# A helical minibinder against UPF0201 protein EU527_00375

The starting design is an 80-residue helical minibinder that meets its target, UPF0201 protein EU527_00375 from a Thorarchaeota archaeon, through helix 3, helix 4 and the loop between them. All structures and effects here come from prediction and may not reflect real binding.

Target: MRLIVSCSVYLTEDVHRVQKAIENFFGVTSVEIIKKDDHSDIITTEITQANLTNIRQIVHDKRIIDAVRVRFLRNRDKLCSAIFLDKQAAFVGKLRLLDNDNEDPPLGYIELRIDFTTEPEFEKFLEWFSPPTKNGKIIV

Starting design: SKKIKKKLGEEFEKLIRKLEKAKDKKEKEEIVEEIIKVLDEIEKVKPSKLLKRIKKHIEDINLLLLNFEKIIKLVKEILS

The predicted pose of the binder on its target:
Amino acid sequence: MRLIVSCSVYLTEDVHRVQKAIENFFGVTSVEIIKKDDHSDIITTEITQANLTNIRQIVHDKRIIDAVRVRFLRNRDKLCSAIFLDKQAAFVGKLRLLDNDNEDPPLGYIELRIDFTTEPEFEKFLEWFSPPTKNGKIIV
Amino acid sequence: SKKIKKKLGEEFEKLIRKLEKAKDKKEKEEIVEEIIKVLDEIEKVKPSKLLKRIKKHIEDINLLLLNFEKIIKLVKEILS
Repeated sequence: MRLIVSCSVYLTEDVHRVQKAIENFFGVTSVEIIKKDDHSDIITTEITQANLTNIRQIVHDKRIIDAVRVRFLRNRDKLCSAIFLDKQAAFVGKLRLLDNDNEDPPLGYIELRIDFTTEPEFEKFLEWFSPPTKNGKIIV
Repeated sequence: SKKIKKKLGEEFEKLIRKLEKAKDKKEKEEIVEEIIKVLDEIEKVKPSKLLKRIKKHIEDINLLLLNFEKIIKLVKEILS
């Protein structure tokens, strides 16, 4: 399982704030910044499943487990999937899911991409991160 | 003219500084509307893909990630 966080940084943005949003939100200490075009760069970092523990807790505490699960299932392409997060919410430590239906937010978004090696690995991850629920409670 | 460009750049900077100090959403929205009008006037003098992008980013009400000093510099450089 390979987990990659990426985010555009526009010329109009404070790169330090965007970088801190990612570092603090995912609990990482370093990122790569790659030139994209004349007006933007990409911040990217590879993370581990352990880096998702805080976000998982937020997903469970806010009772948005079903919303996250649906997005991973909907965004699936073979053994890859992703979810999209609001950059400005992440900067203040909040989780806000985006539904990126052919519209790019003006400032872009944070992408959490996960490349799975097998179908059981995908199912095990979803059961851990965003398990099935009934009436907002995890089904055992 | 150079005089018009200088006046537009100064007006833009003044409005951005006002936006930085704004505290509530309604006040921010009113200032953003004024900034967009100034950007439209600047675009008449100097059309630019960068100005169109700046305009879109300022229209985003939740301005937490913007670098206002850099935005002021970019607009003044476009006008120069």

Binder L65 sits among target E13, R17, V18, K87, Q88 and F91, while the loop's backbone hydrogen-bonds to target T12, D14, R17 and Q88. Helix 3 lies against target Y10, H39 and P106, and helix 4 against target L11 and T12.

## The binder loop

Trial 1 is L63R/L64R/L65D. The original L63 and L64 bond through their backbones to target Q88, L64 also to target R17, and L65 occupies its pocket. This binder is predicted to underperform the starting design by a wide margin. R64 keeps its backbone bonds, but R63 only grazes the target. D65 pairs with target K87 yet lies near the like charge of target E13. Placing a carboxylate against target V18 and F91 is probably costly, though the replacements are not tested separately.

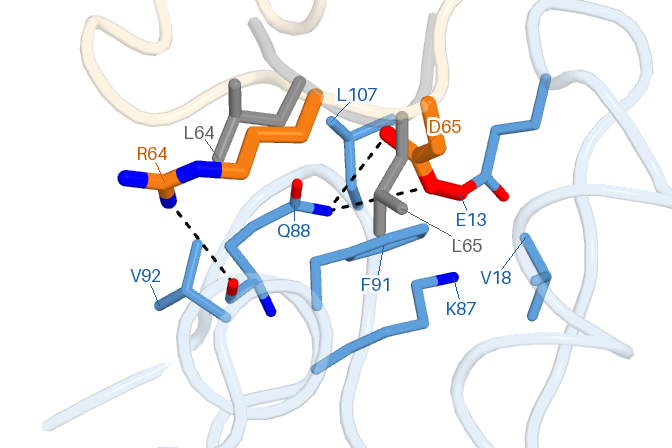
L65D and L64R near target E13, K87, Q88 and F91, with old side chains gray, new ones orange and target residues blue. Here and below, any dashes link polar atoms that lie close in one sampled model; only those that persist from model to model count as bonds in the text.

Trial 2, L64D/L66K, changes L64 again, along with L66, which rests on target T12 and L107. Bottom line: much poorer predicted binding. No reliable pose emerges, so new contacts cannot be read. Trading two leucines for charges may deprive the loop of nonpolar packing.

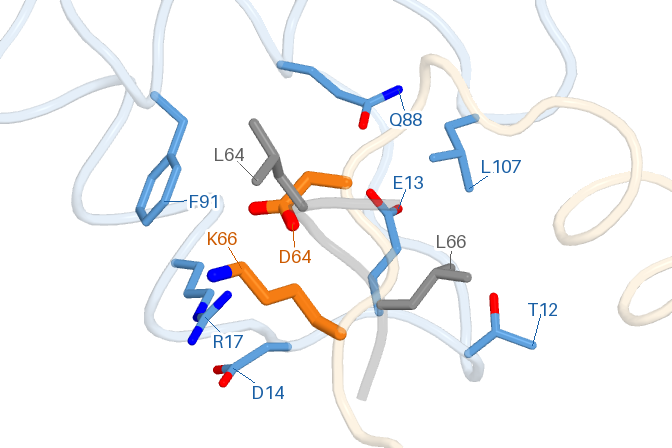
L66K and L64D, laid onto the earlier design's pose, near target T12, R17, Q88 and L107.

## The flanking helices and the loop's edges

Trial 3 combines K56R, where the lysine just brushes target P106, with L64A at the backbone link to target R17 and Q88. The modeled pair appears to leave binding unaffected. R56 forms a salt bridge with target D104. A64 keeps the R17 bond and touches target F91, but the bonds from positions 63 and 64 to Q88 disappear. Gains and losses may cancel.

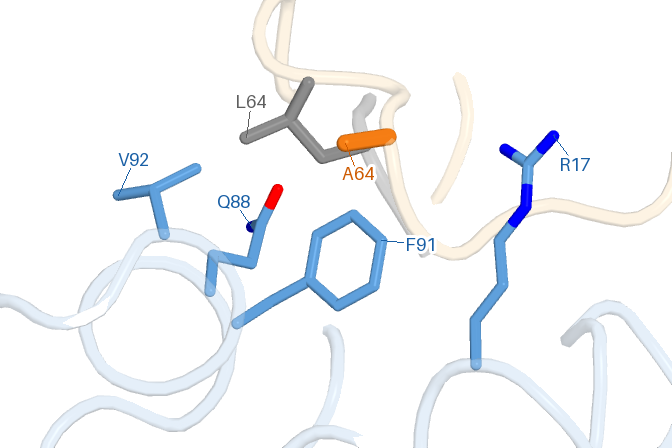
L64A beside target R17, Q88, F91 and V92.

Trial 4, K56A/L74K, replaces the same lysine and a helix 4 leucine that packs against target L11. This binder is expected to underperform the starting design. A56 remains marginal, and K74 hardly reaches L11. Losing that hydrophobic contact is the likelier cause.

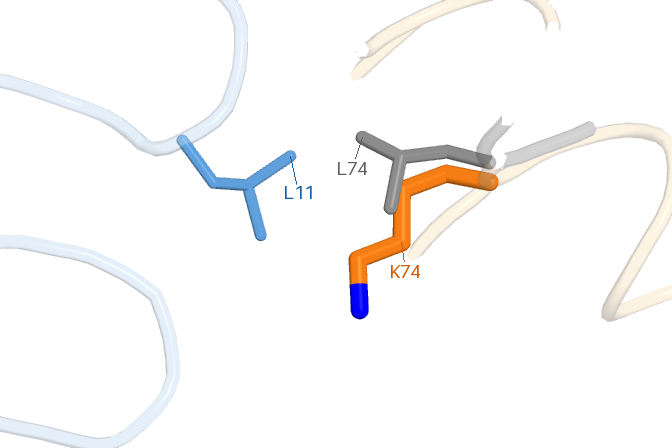
L74K beside target L11.

Trial 5 is H57Y/D60E/L65F. H57 lies against target Y10 and L107 and hydrogen-bonds to target T12 and the P106 backbone. D60 bonds to target Q88, and L65 fills the pocket. Bottom line: far poorer predicted binding, with no dependable pose. All three side chains grow, so crowding is plausible, but blame cannot be assigned.

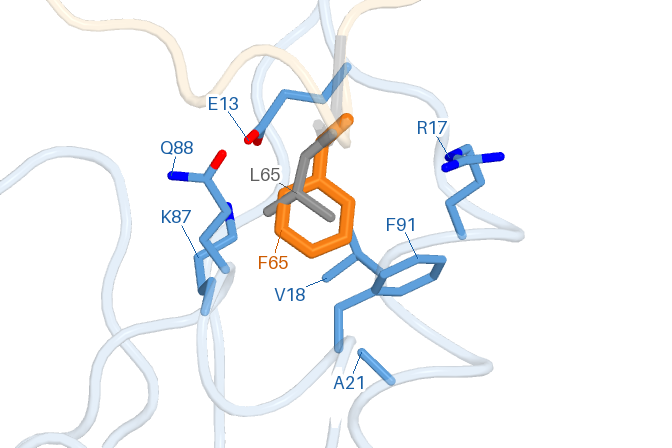
L65F among target R17, V18, K87, Q88 and F91.

Trial 6, L64Y/N67D, alters both neighbors of the loop's central leucines: L64 bonds to target R17 and Q88, while N67 bonds to the target T12 backbone and touches target E13 and D14. The modeled effect on binding appears negligible. Y64 adds packing on target Q88, F91 and V92, and D67 keeps the backbone bond but brings a like charge near D14. Both positions may work mainly through their backbones.

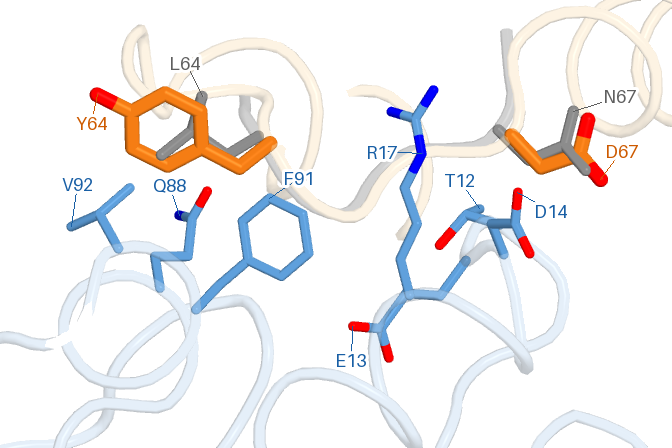
L64Y and N67D near target T12, D14, Q88, F91 and V92.

Trial 7, K56R/D60S/N67D, revisits the lysine by target P106, the aspartate bonded to target Q88 and the asparagine bonded to target T12. This binder is predicted to outbind the starting design, and it becomes the best design so far. R56 forms a salt bridge with target D104, bonds to its backbone and packs on P106. S60 also touches P106, and D67 holds the T12 bond. Arginine's reach and the removal of an acid from position 60 may suit this acidic region. K56R and N67D each appeared in a neutral trial, but with other partners, so D60S cannot take sole credit.

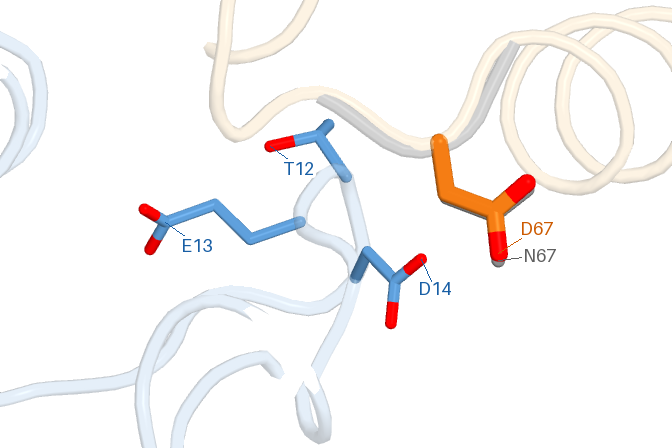
N67D beside target T12, E13 and D14.

## Around target L11, Q88 and P106

Trial 8 adds L64Y/L74F to that design, replacing the leucine bonded to target R17 and Q88 and the one resting on target L11. Bottom line: poorer predicted binding. Y64 packs as in trial 6 and F74 still meets L11, but binder K70 loses its packing on L11, and binder L50 leaves target H39. Since tyrosine was tolerated earlier, the bulkier F74 may be shifting the helices.

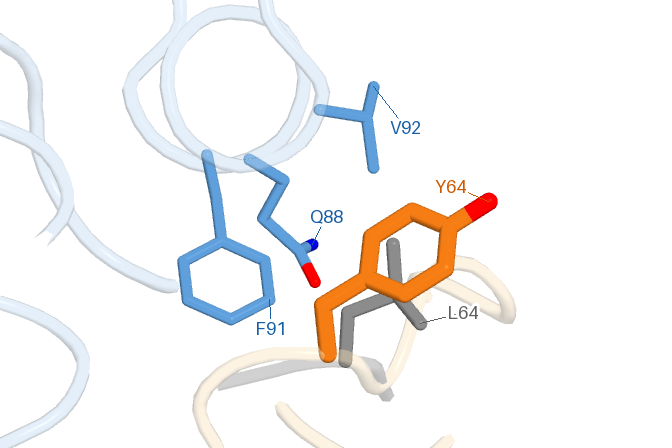
L64Y against target Q88, F91 and V92.

Trial 9 is R53A/R56F/L64M. R53 lies on target Y10, R56 pairs with target D104, and L64 bonds to target R17 and Q88. In the model, the combination appears to impair binding. A53 makes no lasting contact, and F56 keeps target P106 but cannot bond to D104. M64 gains packing while losing the Q88 bond. The missing salt bridge is a reasonable suspect among several.

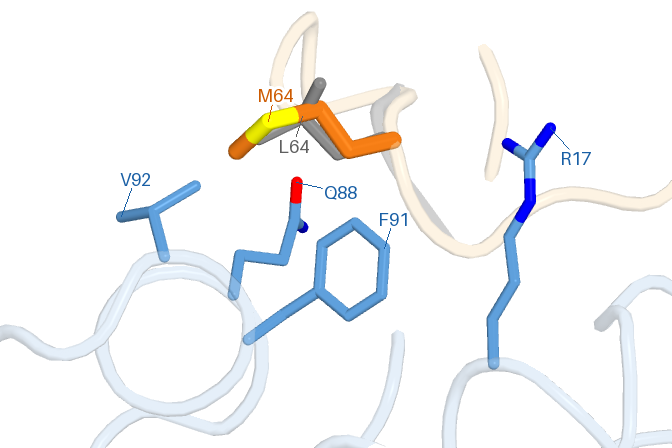
L64M near target R17, Q88, F91 and V92.

Trial 10, R56E/L63V/L66H, changes the partner of target D104, a backbone link to target Q88 and the leucine on target T12 and L107. This binder is predicted to fall far short of the best design so far. All three new residues only skim the target, and binder L64 loses its Q88 bond. An acid is probably ill suited near D104, and histidine may be too polar for position 66.

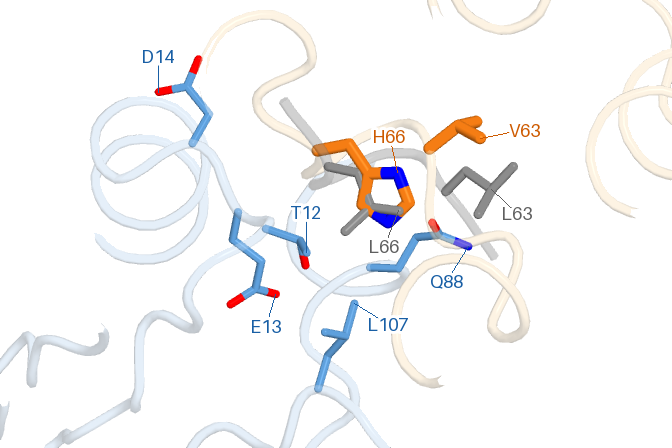
L66H and L63V near target T12, E13, D14, Q88 and L107.

Trial 11, R53M/N62K, replaces residues that pack on target Y10 and Q88, respectively. Bottom line: improved predicted binding, making this the best design so far. M53 settles against target H39, so the Y10 contact at this position seems dispensable. K62 retains Q88 and adds a salt bridge to target D86. Either the charge pair or the methionine's packing could explain the gain.

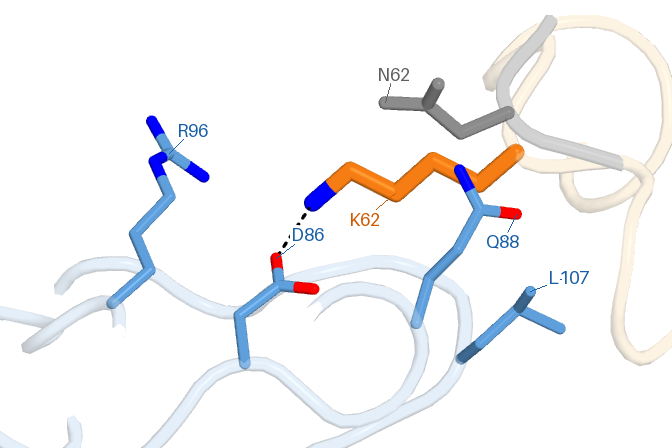
N62K near target D86, Q88, R96 and L107.

## Loop side chains and positions away from the target

Trial 12 builds on that design with L63F/L66F, at the backbone link to target Q88 and the contact with target T12 and L107. The modeled pair appears to leave binding unchanged. F63 loses the bond, and F66 packs only on L107. Hydrophobic character may matter more than exact shape at position 66.

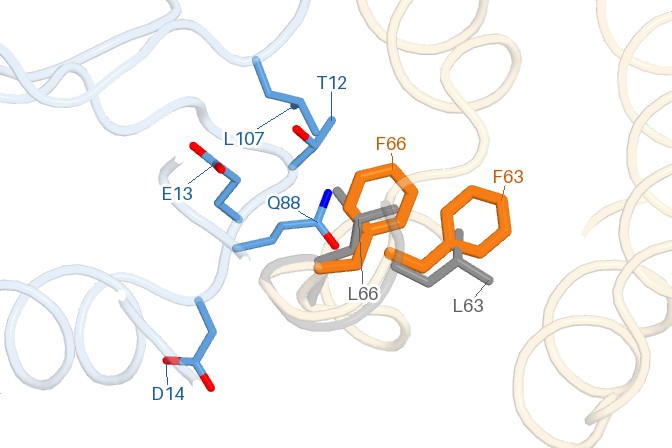
L66F and L63F near target T12, Q88 and L107.

Trial 13 is L64A/L66F. Here L64 both bonds to and packs on target Q88, and L66 spans target T12 and L107. This binder is expected to match the best design so far. A64 keeps its backbone bonds to target R17 and Q88, and F66 keeps L107, although binder L63 loses its Q88 bond. The side chain at 64 again seems to matter little.

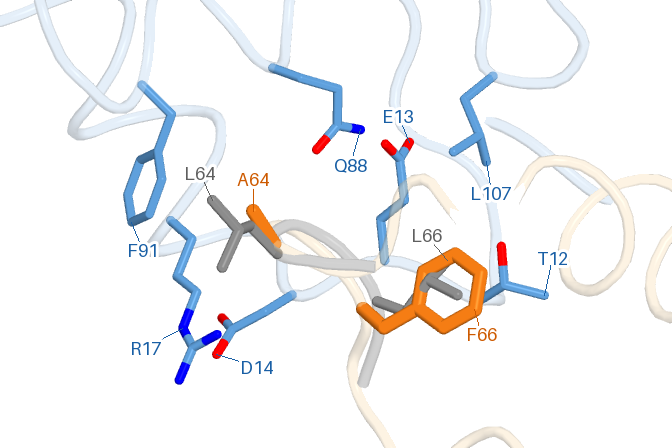
L64A and L66F near target T12, R17, Q88, F91 and L107.

Trial 14, I36M/L64A/L66F, repeats those loop replacements and changes a helix 2 residue with no stable target contact. Bottom line: predicted binding is unaffected. M36 also stays clear of the target, which probably explains why it adds nothing.

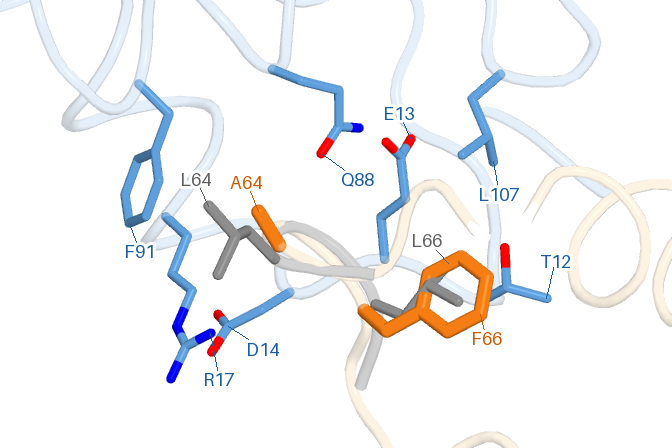
L64A and L66F beside target T12, R17, Q88 and L107.

Trial 15, S1M/L66F, pairs the binder's first residue, which is off the interface, with the leucine on target T12 and L107. As modeled, binding appears unaltered. M1 makes no steady contact and F66 again rests on L107, suggesting that phenylalanine is an even exchange for leucine.

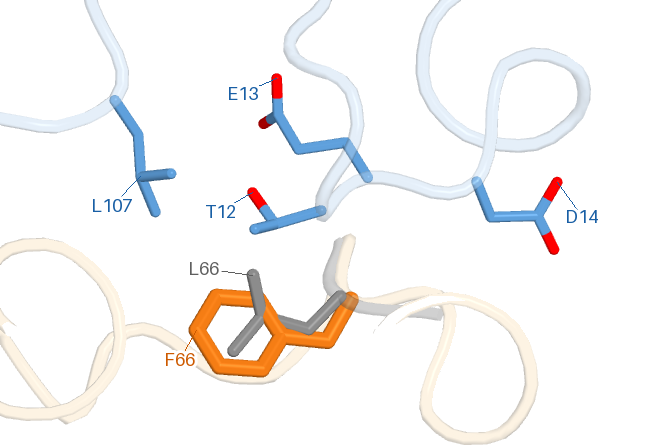
L66F near target T12, E13, D14 and L107.

Trial 16, S1M/E10D, changes the binder's first residue and a helix 1 glutamate, neither in steady contact with the target. This binder is predicted to match the best design so far. Both new residues stay off the interface, so little effect would be expected.

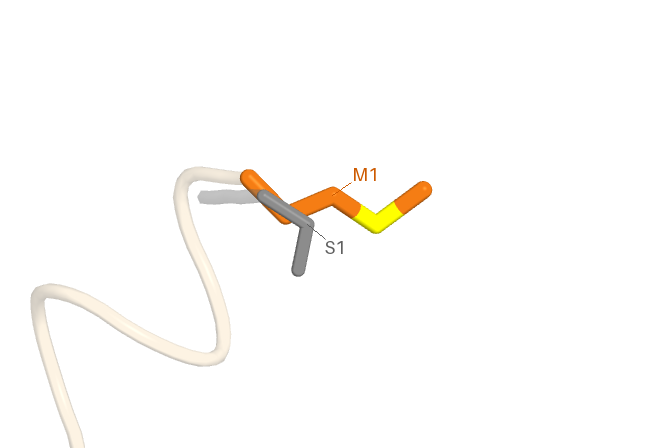
S1M, with no target residue close enough to be drawn.

## The resulting interface

The best design overall is that of trial 11, carrying R53M/K56R/D60S/N62K/N67D. It has a confidently modeled interface and far better predicted binding than the start.

Final design: SKKIKKKLGEEFEKLIRKLEKAKDKKEKEEIVEEIIKVLDEIEKVKPSKLLKMIKRHIESIKLLLLDFEKIIKLVKEILS

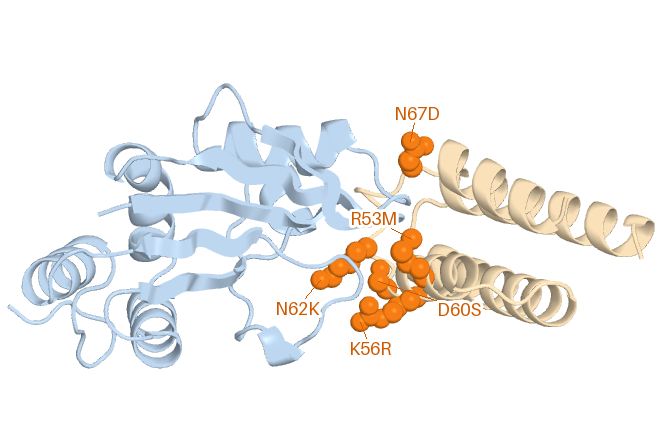
The final complex, with the target pale blue, the binder pale orange and side chains that differ from the start as orange spheres.

The predictions favor a loop whose backbone at binder positions 64, 65 and 67 bonds to target R17, Q88, D14 and T12. They favor keeping binder L65 in the pocket by target V18 and F91, and binder H57 bonded to target T12 and P106, though both were changed only alongside other residues. Binder position 66 suits leucine or phenylalanine against target L107, position 74 suits leucine against target L11, and position 64 accepts alanine or tyrosine without gain.

Around that core, the favored designs offer binder R56 to target D104 and binder K62 to target D86, with a small serine at 60 and methionine at 53 against target H39. The predictions argue against combinations that put charged or polar residues at binder positions 65 and 66, an acid at 56, larger side chains at 57 and 65, or lysine or phenylalanine at 74.